The target was an Archease domain-containing protein from the Terrabacteria group.

Target sequence: MVVRPLDHTADVGFALEAQSLEELFQAALKGLLDVMFTAPPQGGRKRRHLRLFAEDLETLLVRFLNELIYLIQTKGFVPGRARIRVEEEEGGYRLTATLFGEPFQERFGFQGEVKSATFHGLSVRKEDGRWKAQVILDV

Starting minibinder sequence: PPPSSWIAEAVGDDEEVLQRLASDEEIEAVFERAFELAAEAERRGLDAVVVEVPYRDRQGEWRTAQIPLERRRQ

Predicted starting complex, target first:
């Protein structure tokens, strides 16, 4: 999986490439952590479990990122590693995740609040066997 | 309408006990079952519930985990 800074823009966010949908969501976690922290955790002893549903992959990705932002900034839980499953269902997609993390700590090098992940310019697409997306964050 | 999103965590002593006594596979099964019970809670109009989920510990004994669940409105 690949996470890249956005080129030639004042926007905060990242571009993602992955060979699978689960890897795309793993890349999204890494992209968010790299924006929010200079030294994010790579795992942890605490767990949080998510089950998310959305009618399309763009909405699923935005909901996933916004749930992570909520956990980090409101609940003080920083997920450093995840186990992610994405399944297509009638009417959309279901994401199930186990997040492994730690309580928020200054040693992680917090770089500033993120208000939300946005739909601005967002497309989740598969090109030449690779999943691609670009995410813009509201900071 | 699509199903609601839910989050779950084992909290306090139950999380420590679960992590000590159960395999990763049993822990994941506990949370899968908890989310199934969340669907029942949603049909009853509840936004939050604590469910009791049985599991088998590493020594083969049956135990119960209490799992708080919170519905996320989007």
């Amino acid at each position: 999986m690949v996470v890249r800074p956005l080129d030639h823009t004042a926007d905060v966010g990242f571009a993602l490439e992955a060979q699978s949908l689960e890897e795309l969501f793993q890349a999204a976690l890494k992209g968010l952590l790299d924006v929010m922290f200079t030294a994010p955790p790579q795992g942890g002893r605490k767990r949080r479990h998510l089950r998310l549903f959305a009618e399309d992959l763009e909405t699923l990705l935005v909901r996933f990122l916004n749930e992570l932002i909520y956990l980090i900034q409101t609940k003080g839980f920083v997920p450093g590693r995840a186990r992610i499953r994405v399944e297509e269902e009638e009417g959309g997609y279901r994401l199930t995740a186990t997040l492994f993390g730690e309580p928020f700590q200054e040693r992680f090098g917090f770089q500033g609040e993120v208000k939300s992940a946005t739909f601005h310019g967002l497309s989740v697409r598969k090109e030449d066997g690779r999943w691609k997306a670009q995410v813009i964050l509201d900071v | 309408p699509p199903p609601s999103s839910w989050i779950a965590e084992a909290v306090g002593d139950d999380e420590e006990v679960l992590q000590r006594l159960a395999s990763d596979e049993e822990i994941e099964a506990v949370f899968e079952r908890a989310f199934e019970l969340a669907a029942e809670a949603e049909r009853r109009g509840l936004d939050a519930v604590v469910v009791e989920v049985p599991y088998r510990d590493r020594q083969g004994e049956w135990r119960t985990a209490q799992i708080p669940l919170e519905r996320r409105r989007q």

All structures and effects on binding were computed, not measured, and each outcome reflects how a structure prediction model rated the interface.

## Variant 1: A8->I

Binder A8, in the first strand, shared a backbone hydrogen bond with target H49. With isoleucine there, the design came out far behind the starting sequence in the prediction. The binder could no longer be placed reliably, perhaps because the bulky side chain obstructed strand pairing.

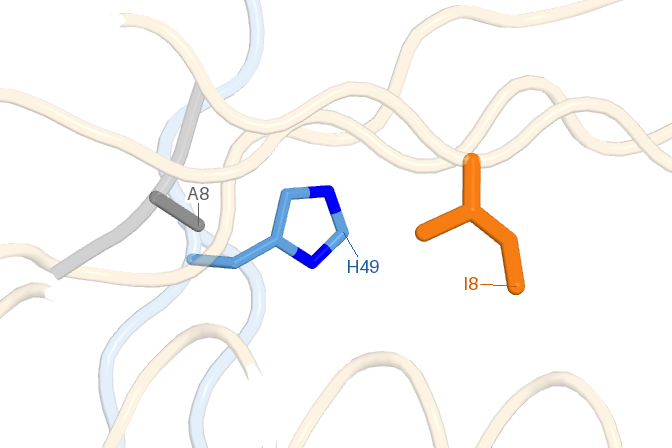
A8->I laid onto the earlier pose near target H49, with the old side chain gray, the new one orange and target residues blue. Throughout, dashed lines are the polar contacts of just the one model drawn; some don't hold up in repeat predictions, and the text doesn't count them.

## Variant 2: E32->D

In the binder's second helix, E32 formed a salt bridge with target R85. Aspartate was superior by the score, and this variant became the running best. D32 bridged both R51 and R85 of the target, suggesting that the shorter side chain placed its charge better between the arginines.

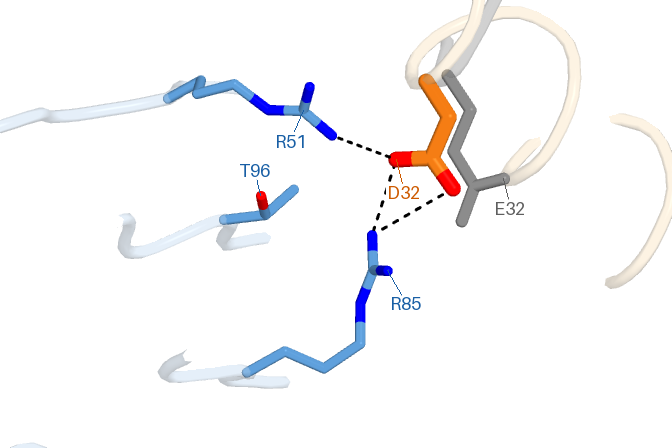
E32->D with target R51, R85 and T96.

## Variant 3: F35->V

Further along that helix, F35 rested against target H49, L50 and R51. The valine variant underperformed heavily in silico. V35 reached only R51, and binder D32 lost its bridge to that arginine. Valine was probably too small to cover the surface beneath the ring.

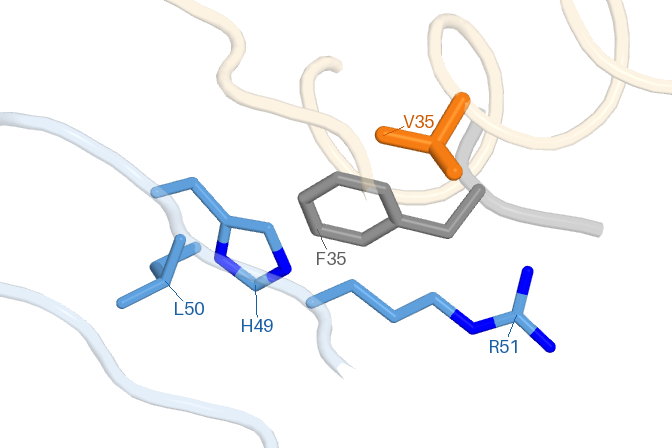
F35->V with target H49, L50 and R51.

## Variant 4: S5->V

S5, in the binder's first strand, lay against target L52. Valine was far inferior by the score. The model found no dependable arrangement of the complex, leaving no contacts to explain the loss.

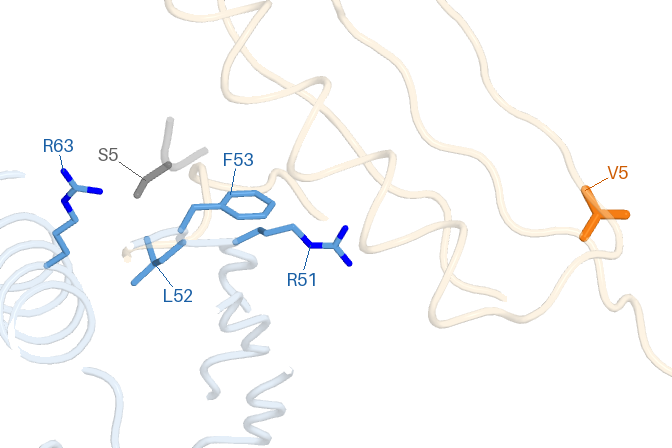
S5->V laid onto the earlier pose, with target R51, L52, F53 and R63.

## Variant 5: E28->D

E28, in the binder's second helix, paired with target R83 and hydrogen-bonded to target T98. Shortened to aspartate, it came out behind in the prediction. The salt bridge survived but the hydrogen bond did not, so this position apparently needed glutamate's reach as well as its charge.

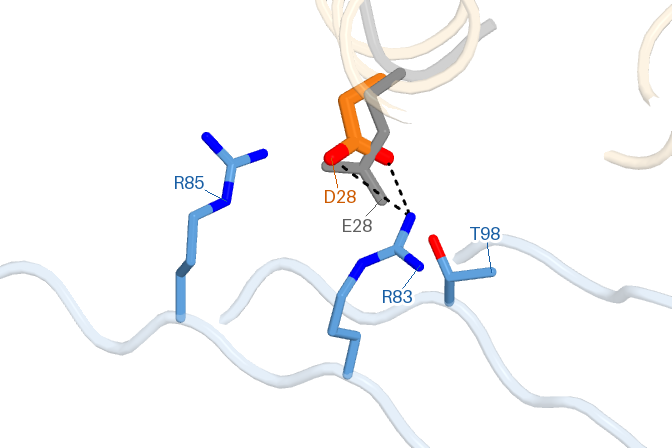
E28->D with target R83, R85 and T98.

## Variant 6: Q19->D

From the binder's first helix, Q19 leaned on target R47. Aspartate underperformed the running best in silico. D19 formed a salt bridge with R47, but neither it nor binder E15 now packed against that arginine. An exposed ion pair, competing with water, may not have repaid the lost packing.

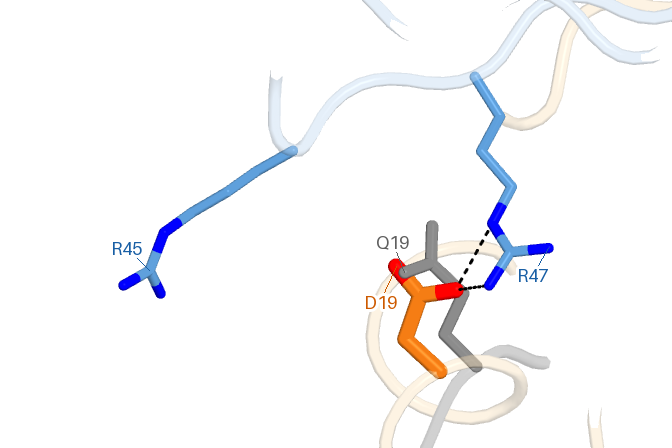
Q19->D with target R45 and R47.

## Variant 7: A10->E

Binder A10, in the first strand, touched target R48. Glutamate came out about level in the prediction and was not kept. E10 touched the same arginine without forming a salt bridge, so the added charge seemed to go unused.

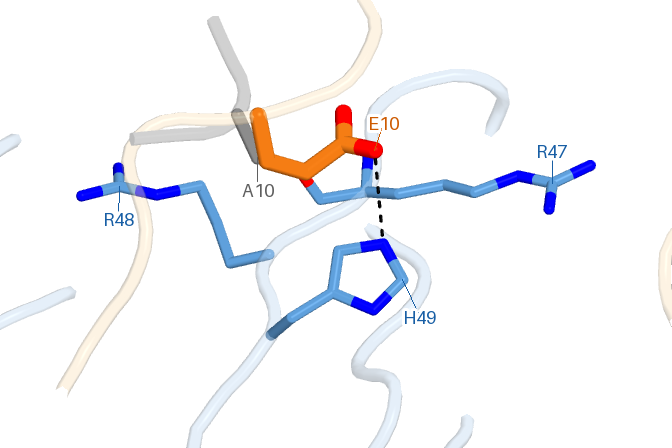
A10->E with target R47, R48 and H49.

## Variant 8: R72->N

R72, in the binder's third strand, lay against target E67 and Y70 and formed a salt bridge with E67. Asparagine was inferior by the score. N72 touched and hydrogen-bonded to E67 but missed Y70, and binder Q74 left target R63. The small amide probably could not span both the acid and the ring.

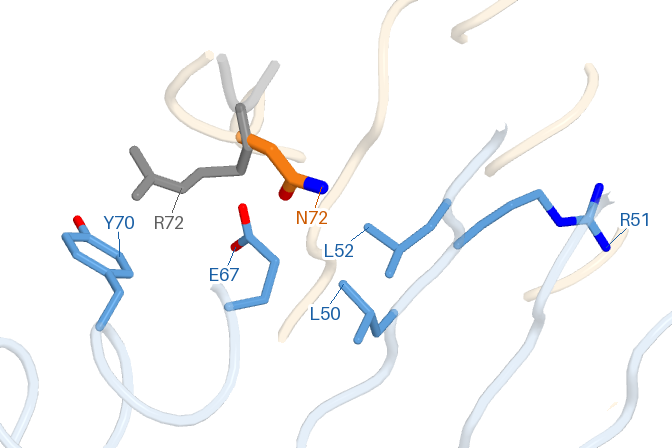
R72->N with target L50, R51, L52, E67 and Y70.

## Variant 9: P68->A

Binder P68, also in the third strand, had no consistent contact with the target. Alanine came out ahead in the prediction and joined D32 in the running best.

A68 likewise stayed clear of the target, but contacts shifted elsewhere. Binder S5 met target E67, and binder E15 and Q19 hydrogen-bonded to the target backbone at R47 and R45, respectively, while binder R72 and Q74 lost some packing. Proline lacks a backbone NH and fits strands poorly, so the benefit may have come through a more regular binder sheet.

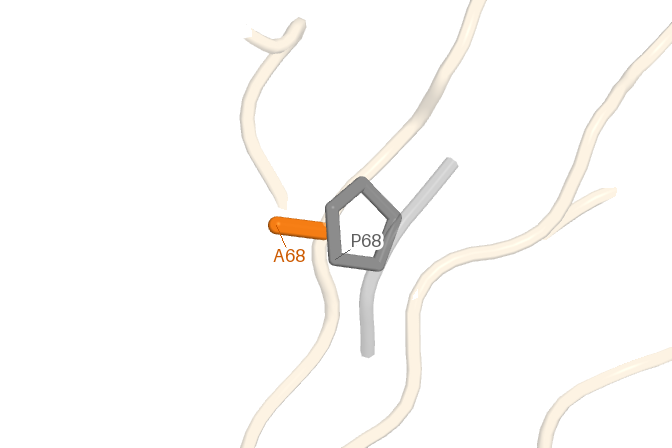
P68->A, with no target residue close enough to draw.

## Variant 10: S5->V

With A68 in place, binder S5 lay against target E67, and valine was tried again. It underperformed in silico. V5 touched target L52 and E67, and binder S4 gained a backbone bond to target F53, while binder P3 moved from F53 to target R63. These contacts did not explain the loss, although both valine results suggested a preference for a small polar residue.

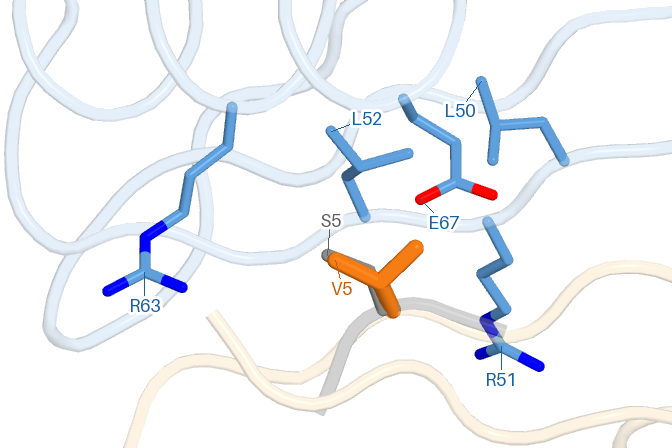
S5->V with target L50, R51, L52, R63 and E67.

## Variant 11: P3->N

P3, in the binder's opening loop, rested on target F53. Asparagine was far superior by the score and was carried forward with D32 and A68.

N3 nestled against target A54 and R63 and hydrogen-bonded to the backbone of target E55. Its binder neighbours also engaged: P1 took over the packing against F53, S4 paired with the F53 backbone, and S5 hydrogen-bonded to R63. Exchanging a rigid ring for a polar amide probably let the whole segment settle along the target strand.

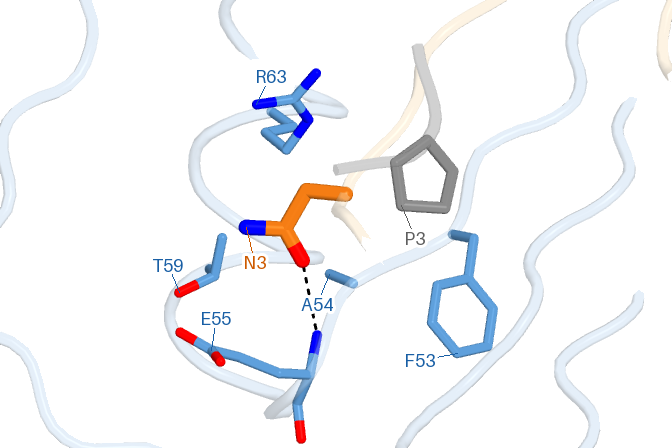
P3->N with target F53, A54, E55, T59 and R63.

## Variant 12: N3->L

Binder N3, which contacted target A54, E55 and R63, was next changed to leucine. The variant came out behind in the prediction. L3 lay on target F53 as proline had, and the contacts just gained by binder P1, S4 and S5 vanished. Since leucine is broadly similar in shape but nonpolar, asparagine's hydrogen bond was the likely anchor.

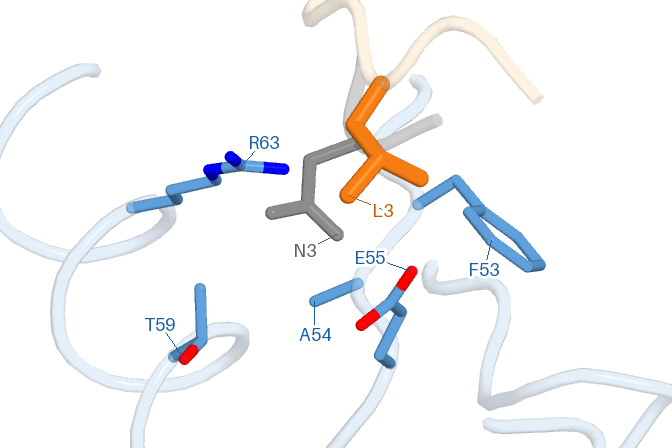
N3->L with target F53, A54, E55, T59 and R63.

## Variant 13: A8->G

Binder A8, still paired with the backbone of target H49, was changed to glycine. This was inferior by the score. The backbone bond remained, but binder S5 lost its bond to target R63, and binder I27 and E28 lost contacts with target R47. Glycine may have loosened the strand, whereas isoleucine may have crowded it.

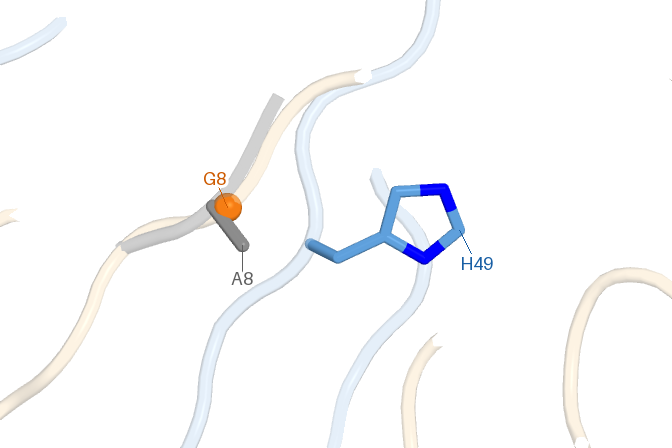
A8->G with target H49.

## Variant 14: R72->H

Binder R72 still formed a salt bridge with target E67 and touched target Y70. Histidine performed about equally in silico, and arginine was retained. H72 hydrogen-bonded to E67 and lay against both residues, though binder E28 lost its links to target R47 and T98. Set beside the asparagine result, this suggested that reaching Y70 mattered more than a full positive charge.

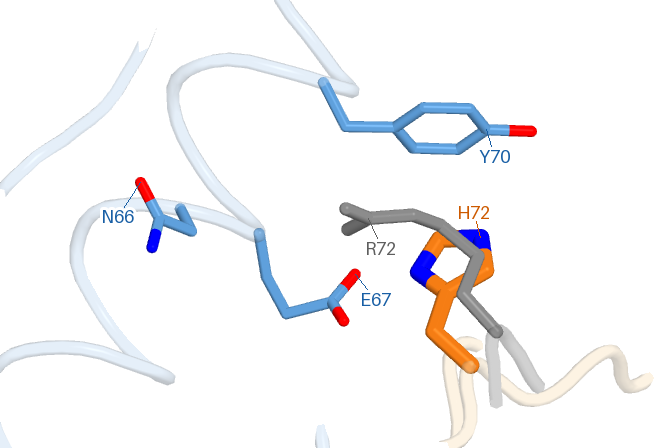
R72->H with target N66, E67 and Y70.

## Variant 15: F31->M

F31, in the binder's second helix, sat against target H49. Methionine came out behind in the prediction. M31 still touched H49, but binder I27 and E28 disengaged from target R47, and E28 also from target T98. The rigid ring may have braced the helix better than a flexible chain could.

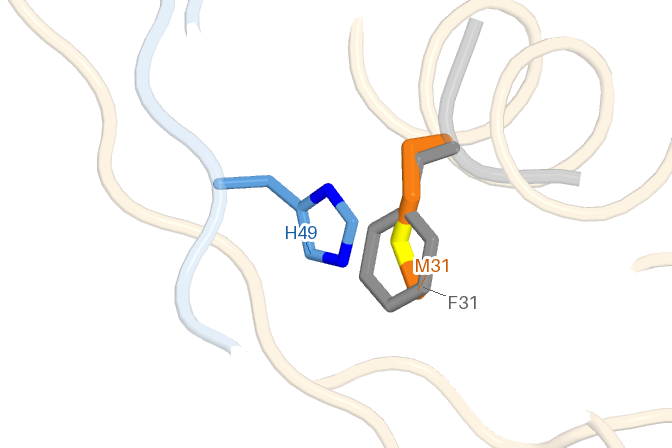
F31->M with target H49.

## Variant 16: E70->M

In the binder's third strand, E70 formed a salt bridge with target K75. The methionine variant underperformed in silico. M70 lay on target Y70 instead, and binder D32 lost its bridge to target R51. The new nonpolar contact apparently did not make up for the charge pairing.

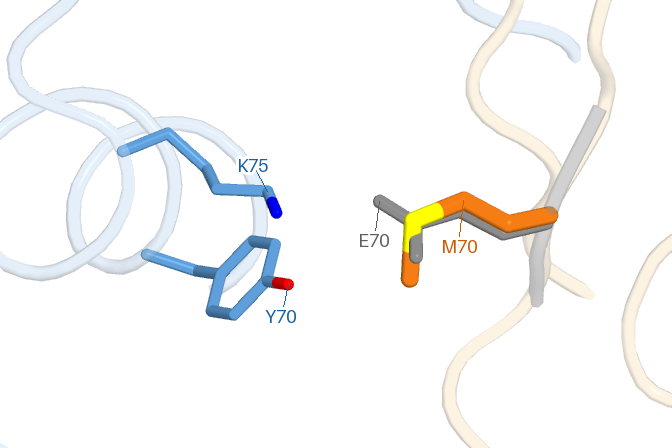
E70->M with target Y70 and K75.

## Variant 17: I7->R

I7, in the binder's first strand, fitted against a hydrophobic patch formed by target L50, Y70 and L71. Arginine was far inferior by the score. R7 kept those contacts and added a salt bridge with target E67, while binder S5 lost its bond to target R63. Placing a charge among nonpolar groups probably cost more than the bridge returned.

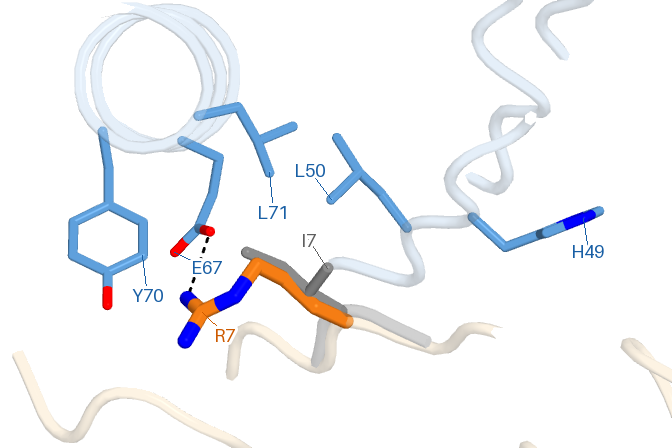
I7->R with target H49, L50, E67, Y70 and L71.

## Variant 18: S4->V

At the start of the binder's first strand, S4 paired with the backbone of target F53. Valine came out far behind in the prediction. V4 only grazed target R51, L52, F53 and R63, and binder P1, N3 and S5 lost contacts with target F53, A54 and R63, respectively. The branched side chain seemed to unseat the surrounding segment.

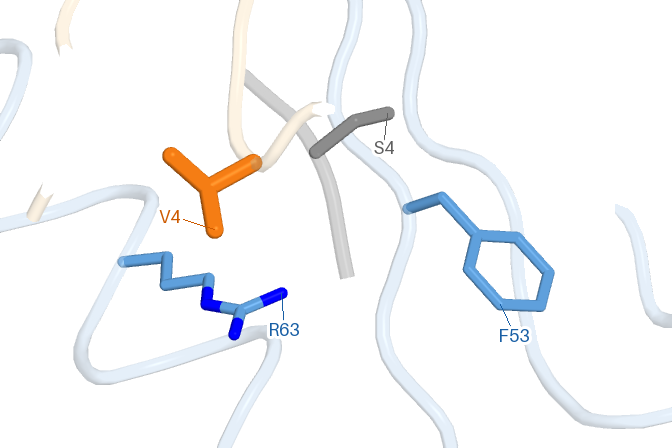
S4->V with target F53 and R63.

## The final design and the target's preferences

The best design overall carried P3->N/E32->D/P68->A. It was far superior to the start by the score, and its interface was predicted with confidence.

Final sequence: PPNSSWIAEAVGDDEEVLQRLASDEEIEAVFDRAFELAAEAERRGLDAVVVEVPYRDRQGEWRTAQIALERRRQ

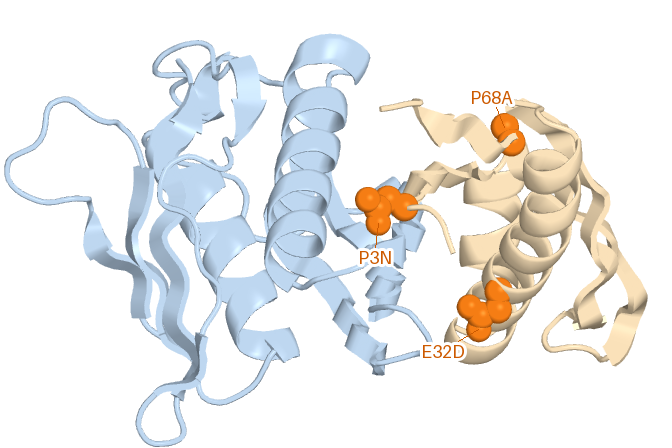
The final complex, with the target pale blue, the binder pale orange and side chains that differ from the start as orange spheres.

The predictions favored a binder strand paired through positions 4, 6 and 8 with the target backbone at F53, R51 and H49. This segment did best with asparagine at 3, serines at 4 and 5, hydrophobic isoleucine at 7 and alanine at 8. In the binder's second helix, they favored aromatic rings at 31 and 35 over target H49, and acids sized to the target's arginines: glutamate at 28 and aspartate at 32. The third strand did best with alanine rather than proline at 68, an acid at 70 facing target K75, and arginine or histidine at 72 spanning target E67 and Y70.

The predictions disfavored nonpolar residues at binder position 3, branched side chains at 4, 5 or 8, glycine at 8, arginine at 7 and aspartate at 19. A new salt bridge accompanied a predicted gain where it added to existing contacts, but not where it displaced packing or brought charge onto the hydrophobic patch.